Target, a LiaF-like C-terminal domain-containing cell wall-active antibiotics response protein from Sphaerimonospora thailandensis: MNGIPKKTGRFVWHPVGAVQIGDYAVSVGEGRLDLSDLALGPGARVRFNASVSVGQLTVIVPATARVEVHGYARLGEVKIGHRVEDGTGVRFDRVLEPEVTGTSDAPTIELHVRAGIGDVEVRPAA

Starting nanobody, numbered sequentially like the target: QVQLVESGGGLVQAGDSLRVSCAGSGFTFIIRELGWFRQAPGKEREFVASINFFGNTEYADSVRGRFTISRDNAESMMYLQMNSLKPEDTAVYYCAAGGFRLYPETSEEEYKYWGQGTQVTVSS

The two are predicted to dock like this:
């Protein structure tokens, strides 16, 4: 955490494989974390942490995965799917189920998203 | 319930000034990028002005120097002061609110909430 260069601006990340699973952060600005092409094997479980100190953060998740979203905003908005909470100290947790039902092998993404001041959105890919 | 309500439109003469207002409710006003758009009859809605959380502003070239956007976060109000009005400024004026933006944006797509509009008519 300490020693990471300050990230200001507009950032787009498109992880596709295991080496890119982990933490994504913007200090001031806008971040977009697009997980729609993330390669996950059956029954896999992975964790992403994404944050913005001041600004906007969008995370796009694959429709084929179960996504356990843990959202927080100190001052601002957390939108997960079609559900929205805003205010101060917003803590909003929600599970997005995969579109394909009847399979026990859907991968799981544990997703932690935070904003200091600003907005967080988590939405499924098309 | 999210609401944006414009007021202050009317009929004025070319060269006059007019101030339109927008009252916001049902959302966290202070963090939003706020904007004014306008639509003249038979034309597409166009960007007029925007102001973000930090107070940074952007203006369409056609209004720069004549219009001033401002916000009052304590009262959840946004204003557009329109000076030196021209007949070409005749339009329905819409207030809009978007997400948190570091740099002002002029695209309609960045705005989530919209008012119903107020008519401004500038006669010769």
């Amino acid at each position: 955490m300490n020693g990471i260069p300050k990230k200001t601006g507009r950032f787009v990340w498109h992880p596709v494989g295991a080496v890119q699973i982990g933490d994504y952060a913007v200090s001031v600005g806008e971040g977009r974390l697009d997980l729609s092409d993330l390669a996950l094997g059956p029954g896999a479980r992975v964790r992403f942490n994404a944050s913005v100190s001041v600004g906007q953060l969008t995370v796009i998740v694959p429709a084929t995965a179960r996504v356990e979203v843990h959202g927080y905003a100190r001052l601002g908005e957390v939108k997960i799917g079609h559900r929205v909470e805003d205010g101060t100290g917003v803590r909003f947790d929600r599970v997005l189920e995969p579109e394909v039902t009847g399979t026990s092998d859907a991968p799981t993404i544990e997703l932690h998203v935070r904003a200091g001041i600003g907005d967080v959105e988590v939405r499924p890919a098309a | 319930q999210v609401q944006l309500v414009e007021s202050g439109g009317g009929l004025v003469q070319a060269g006059d000034s007019l101030r339109v207002s927008c009252a916001g409710s049902g959302f966290t006003f202070i963090i939003r990028e706020l904007g004014w758009f306008r639509q003249a009859p038979g034309k597409e809605r166009e960007f007029v002005a925007s102001i973000n959380f930090f107070g940074n502003t952007e203006y369409a070239d056609s209004v720069r120097g004549r219009f001033t956007i401002s916000r009052d976060n304590a009262e959840s109000m946004m204003y557009l002061q329109m000076n030196s009005l021209k007949p070409e400024d005749t339009a329905v004026y819409y207030c809009a609110a978007g997400g948190f933006r570091l740099y002002p944006e002029t695209s309609e797509e960045e705005y989530k909430y919209w008012g119903q509009g107020t008519q401004v008519t500038v006669s010769s």

The target's site lay mostly on β-strands, where exposed glycines sat among hydrophobic and acidic side chains. In the binder's CDR1, T28 hydrogen-bonded to target D86, I31 rested on target L75, G76 and G118, and R32 formed salt bridges with target E77, D86 and D119. CDR2 touched target I117, while CDR3 covered target G29, V54 and G55 and paired with target E30 and E77. All structures and binding outcomes here were computed, and none was measured.

The first substitution, I31→Y in CDR1, strengthened predicted binding. The tyrosine gave up isoleucine's contact with target L75 but spread over G76, I117, G118 and D119, hydrogen-bonding to the last. Glycines leave backbone exposed for a flat ring to lie on, which probably suited tyrosine. This variant became the reference, the best design so far and the basis for further substitutions.

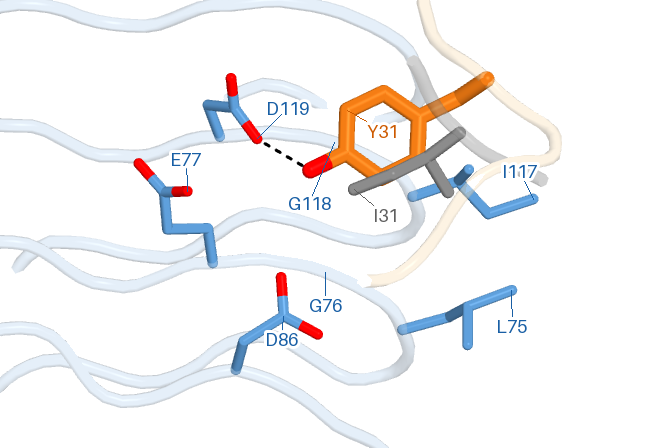
I31→Y beside target G76, I117, G118 and D119, with the old side chain gray, the new one orange and target residues blue. Dashes in these pictures mark polar contacts in a single prediction; the text goes by what most predictions agree on, which may be fewer bonds.

With R32→K in CDR1, the nanobody was less likely to bind, by the model. Arginine had bridged target E77, D86 and D119. The lysine variant could not be placed reliably, leaving the cause uncertain, and it was dropped.

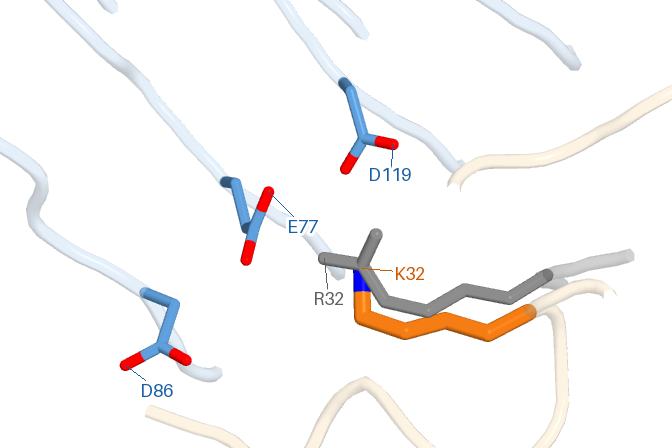
R32→K with target E77, D86 and D119.

F27→K, also in CDR1, was predicted to boost binding greatly. Phenylalanine had only grazed target D86, whereas lysine lay against target G87. Binder Q1 now reached target V84 and D86, and binder T28 traded L75 and D86 for G76. The lysine made no salt bridge, so the benefit may have come from this reseating. The variant became the reference.

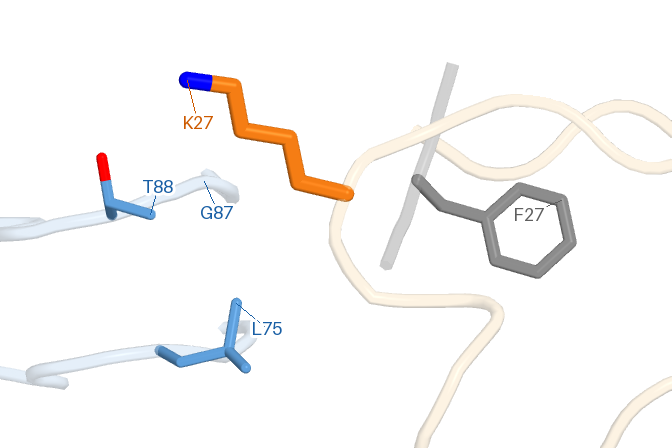
F27→K near target L75, G87 and T88, with the old binder superposed on the new pose.

Four CDR1 substitutions together, K27→I, T28→Q, Y31→T and R32→N, made predicted binding much weaker. No dependable pose emerged. The set removed both the ring over the target's glycines and the charge facing target E77 and D119, but the effects could not be separated.

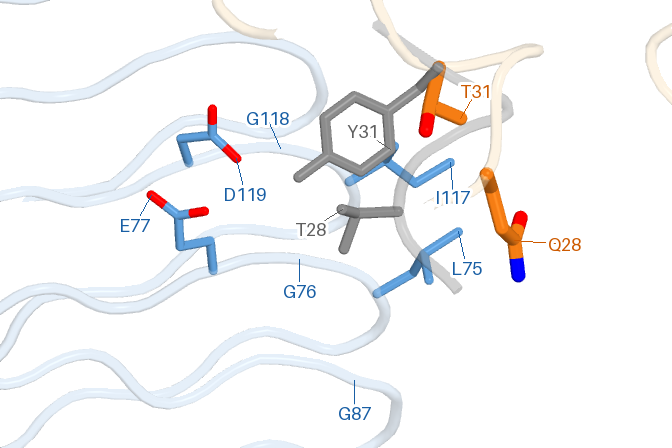
Y31→T and T28→Q near target G76, G118 and D119, with the variant superposed on the earlier pose.

On G99→W in CDR3, the modelled interface deteriorated sharply. Tryptophan packed against target Q56 and D119, which glycine had scarcely reached, but neighboring binder F100 lost its backbone hydrogen bond to Q56. In this setting the added bulk may have disturbed the loop.

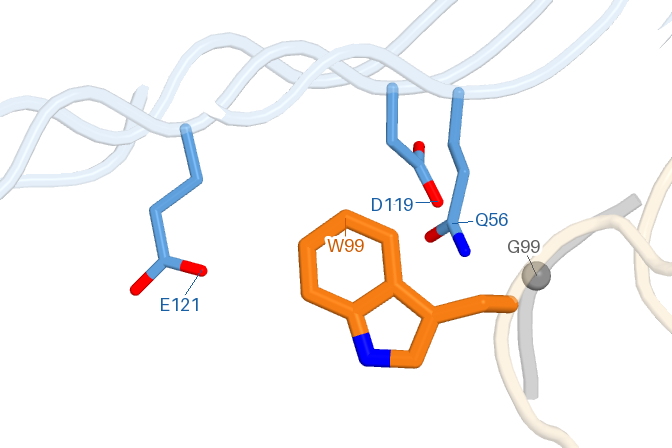
G99→W with target Q56, D119 and E121.

R32→K, now on the K27 reference, was predicted to diminish binding greatly. Lysine kept both of arginine's salt bridges, to target E77 and D119. Binder K112 lost its own bridge to D119, but the contacts did not readily explain so large a change.

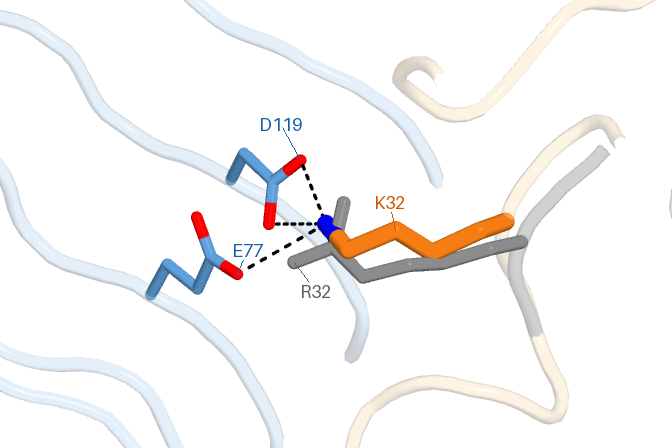
R32→K with target E77 and D119.

A variant combining K27→T, T28→Y and Y31→L in CDR1 with L102→W in CDR3 was predicted to bind far more weakly. Binder Y28 took over contacts with target G76, G118 and D119, while binder L31 merely brushed I117. The tryptophan left target V28 for T8, G9, R10 and G29. These new contacts apparently did not compensate for those surrendered, and the reference stood.

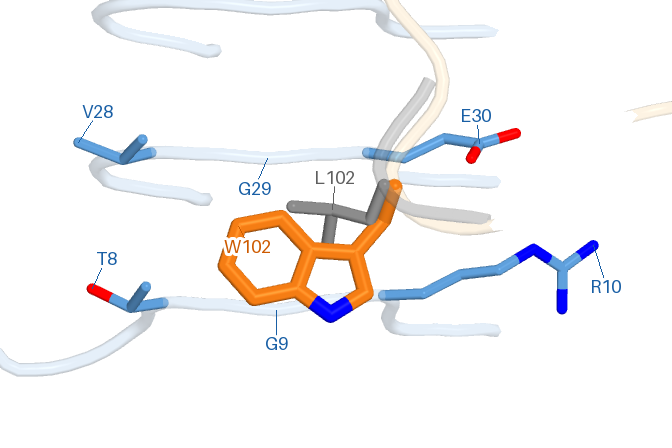
L102→W with target T8, G9, R10, V28 and G29, the old binder superposed on the new pose.

After Y113→S in CDR3, predicted binding was much weaker. Tyrosine had hydrogen-bonded to target E77, whereas serine made no lasting contact, and binder Y31 lost its bond to the backbone of target G118. Serine also has a hydroxyl, but presumably held it too far from the carboxylate.

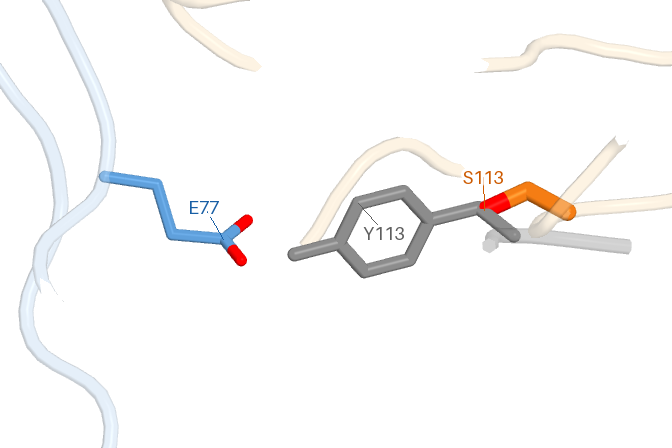
Y113→S with target E77.

The reversion Y31→I left the nanobody far less likely to bind, by the model. Tyrosine had by now covered target L75, G76, I117, G118 and D119, with hydrogen bonds to the last two. Isoleucine reached only L75, consistent with a need for both ring and hydroxyl.

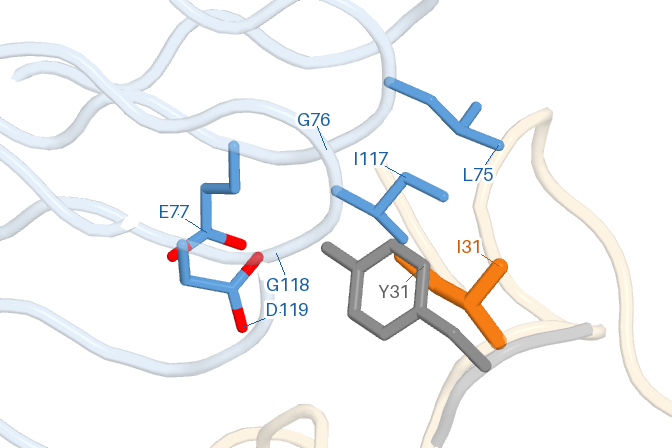
Y31→I with target L75, G76, I117, G118 and D119.

When R32→K, E58→N, G99→W and E105→Q were combined, the modelled interface improved. Binder W99 now extended beyond target Q56 and D119 to V120 and E121, and hydrogen-bonded to E77. Binder K32 kept the bridges to E77 and D119, while binder positions 58 and 105, each losing a negative charge, made no persistent contact before or after. R32→K and G99→W had each been unfavorable alone, so their effects seemed to depend on context, though this variant could not apportion credit. All four were carried into the new reference.

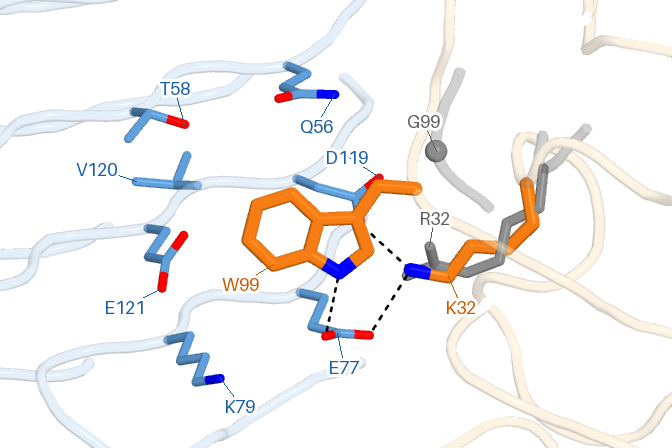
G99→W and R32→K with target Q56, E77, D119, V120 and E121.

Y31→L was predicted to diminish binding severely. Leucine retained target L75 and I117 but lost G76, G118 and D119, along with tyrosine's hydrogen bonds to D119 and the backbone of E77 and G118. Hydrophobic contact alone appeared insufficient.

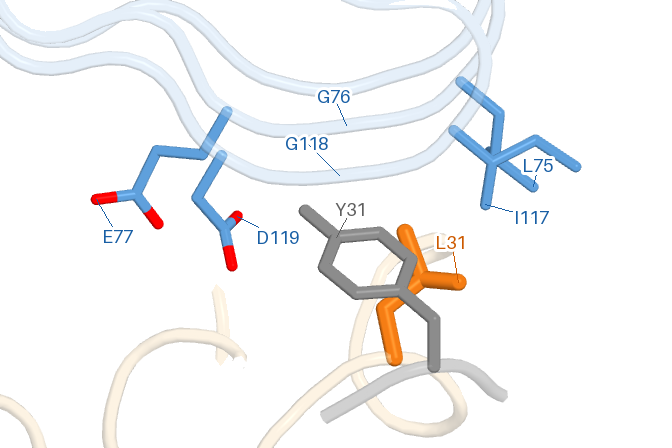
Y31→L with target L75, I117, G118 and D119.

Restoring arginine by K32→R gave a variant predicted to bind more weakly. Lysine had bridged target E77 and D119, but arginine reached only E77. Binder W99 also slipped off target V120, and binder F100 lost its bond to Q56. The slimmer lysine may have fitted better once tryptophan shared these acidic partners, and it was retained.

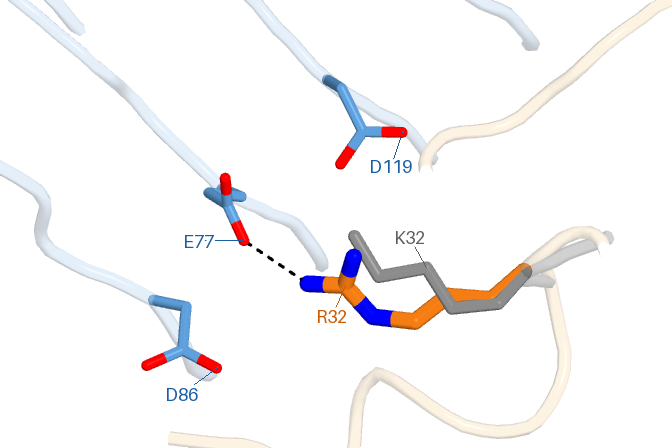
K32→R with target E77, D86 and D119.

With K27→R, T28→H, I30→V and Y31→F in CDR1, the modelled interface deteriorated greatly. Binder R27 stayed peripheral and H28 gained a hydrogen bond to target D86, but binder V30 no longer reached target L75. Phenylalanine touched only target L75 and I117 and made none of tyrosine's hydrogen bonds. This suggested a role for the hydroxyl, although the substitution was not isolated.

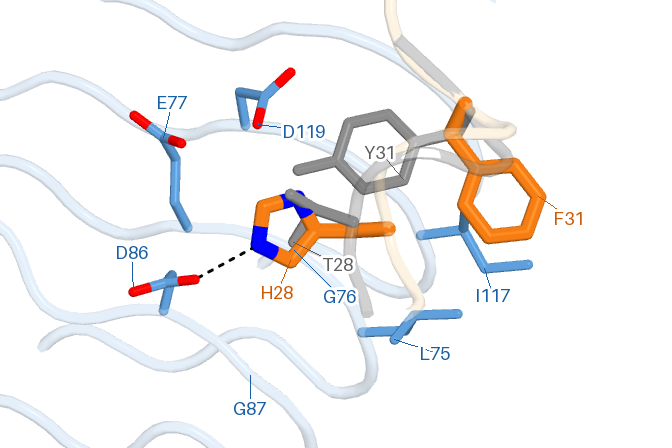
Y31→F and T28→H with target L75, G76, D86, I117 and D119.

Y31→W and K32→R in CDR1, joined by R101→S and Y103→D in CDR3, made binding much less likely, by the model. The complex had no trustworthy pose. Besides altering CDR1, the set removed binder R101's salt bridge to target E30 and introduced an acid at a position that had grazed that glutamate. Any of these changes could have contributed.

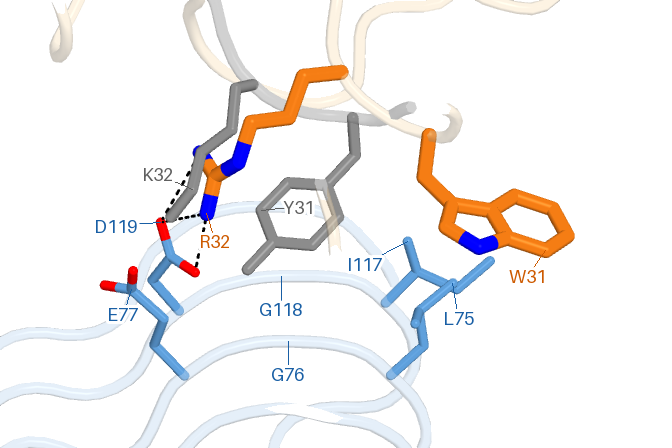
Y31→W and K32→R with target G76, E77, G118 and D119.

Under Y31→N, predicted binding was weaker. Asparagine packed against target L75 and hydrogen-bonded to its backbone, but did not reach the target's 117–119 stretch as tyrosine had. The penalty was milder than with leucine, perhaps because a polar group could still engage exposed backbone.

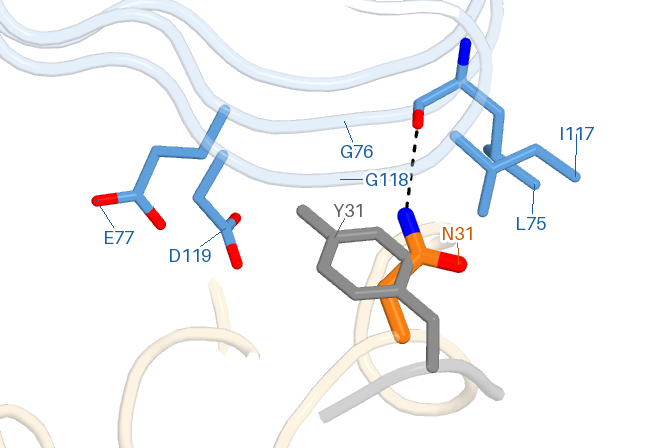
Y31→N with target L75, I117, G118 and D119.

A variant with F53→T and F54→L in CDR2 and F100→Y and Y113→K in CDR3 was predicted to bind much more weakly. In the reference, binder F53 and F54 had rested on target V54 and V28, respectively. Binder F100 had covered target G29, E30 and G55, and binder Y113 had bonded to target E77. With all four aromatics altered and no reliable pose, no single cause could be identified.

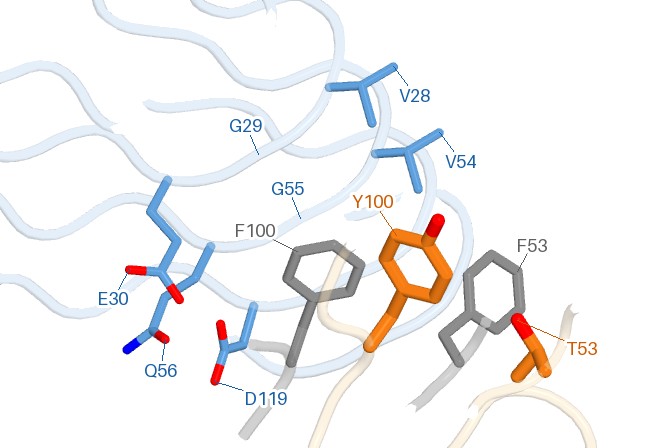
F100→Y and F53→T with target G29, E30, V54, G55 and Q56.

I30→S, Y31→I and K32→Y in CDR1, together with W99→L in CDR3, caused the modelled interface to deteriorate severely. The variant's position on the target was unresolved. The replaced side chains had supplied packing on target L75 and much of the polar network around E77 and D119, so several losses were plausible.

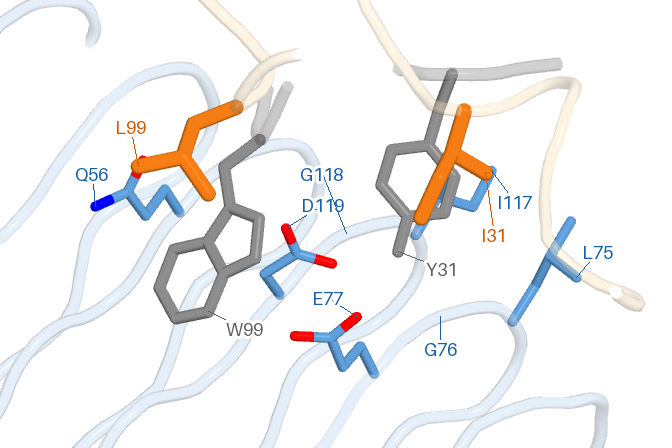
Y31→I and W99→L with target Q56, L75, E77, G118 and D119.

The best design overall therefore carried F27→K, I31→Y, R32→K, E58→N, G99→W and E105→Q. Its interface was modelled with confidence, and it was predicted to bind far more tightly than the starting nanobody.

Its sequence: QVQLVESGGGLVQAGDSLRVSCAGSGKTFIYKELGWFRQAPGKEREFVASINFFGNTNYADSVRGRFTISRDNAESMMYLQMNSLKPEDTAVYYCAAGWFRLYPQTSEEEYKYWGQGTQVTVSS

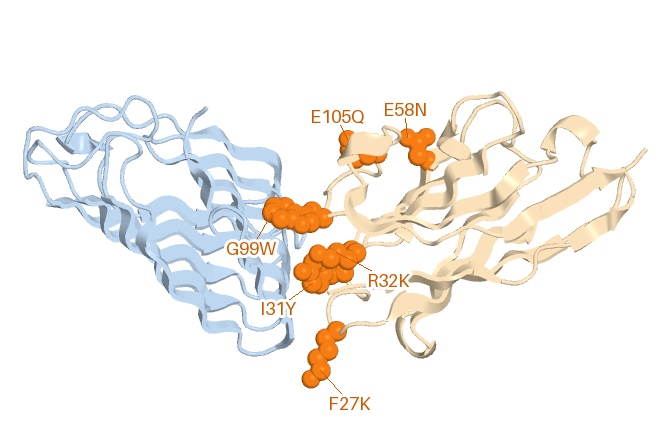
The whole final complex, with the target pale blue, the binder pale orange and side chains differing from the start as orange spheres.

For this target, the predictions favored flat rings over exposed glycines and hydrogen-bond donors directed at E77 and D119. The clearest preferences were tyrosine at binder position 31, spanning target L75, G76 and 117–119, and tyrosine at binder 113, reaching E77. Binder 32 carried a positive charge in every reference: arginine was preferred with glycine at 99, and lysine in the design with tryptophan there. Lysine was favored over phenylalanine at binder 27, although it ended with little direct contact. Binder F53, F54 and F100 supplied further packing and R101 paired with target E30, but none was tested singly. The predictions argued against aliphatic or short polar residues at binder 31, shortening binder 113, changes that cost the backbone bond from binder F100 to target Q56, and judging binder positions 32 and 99 apart from their context.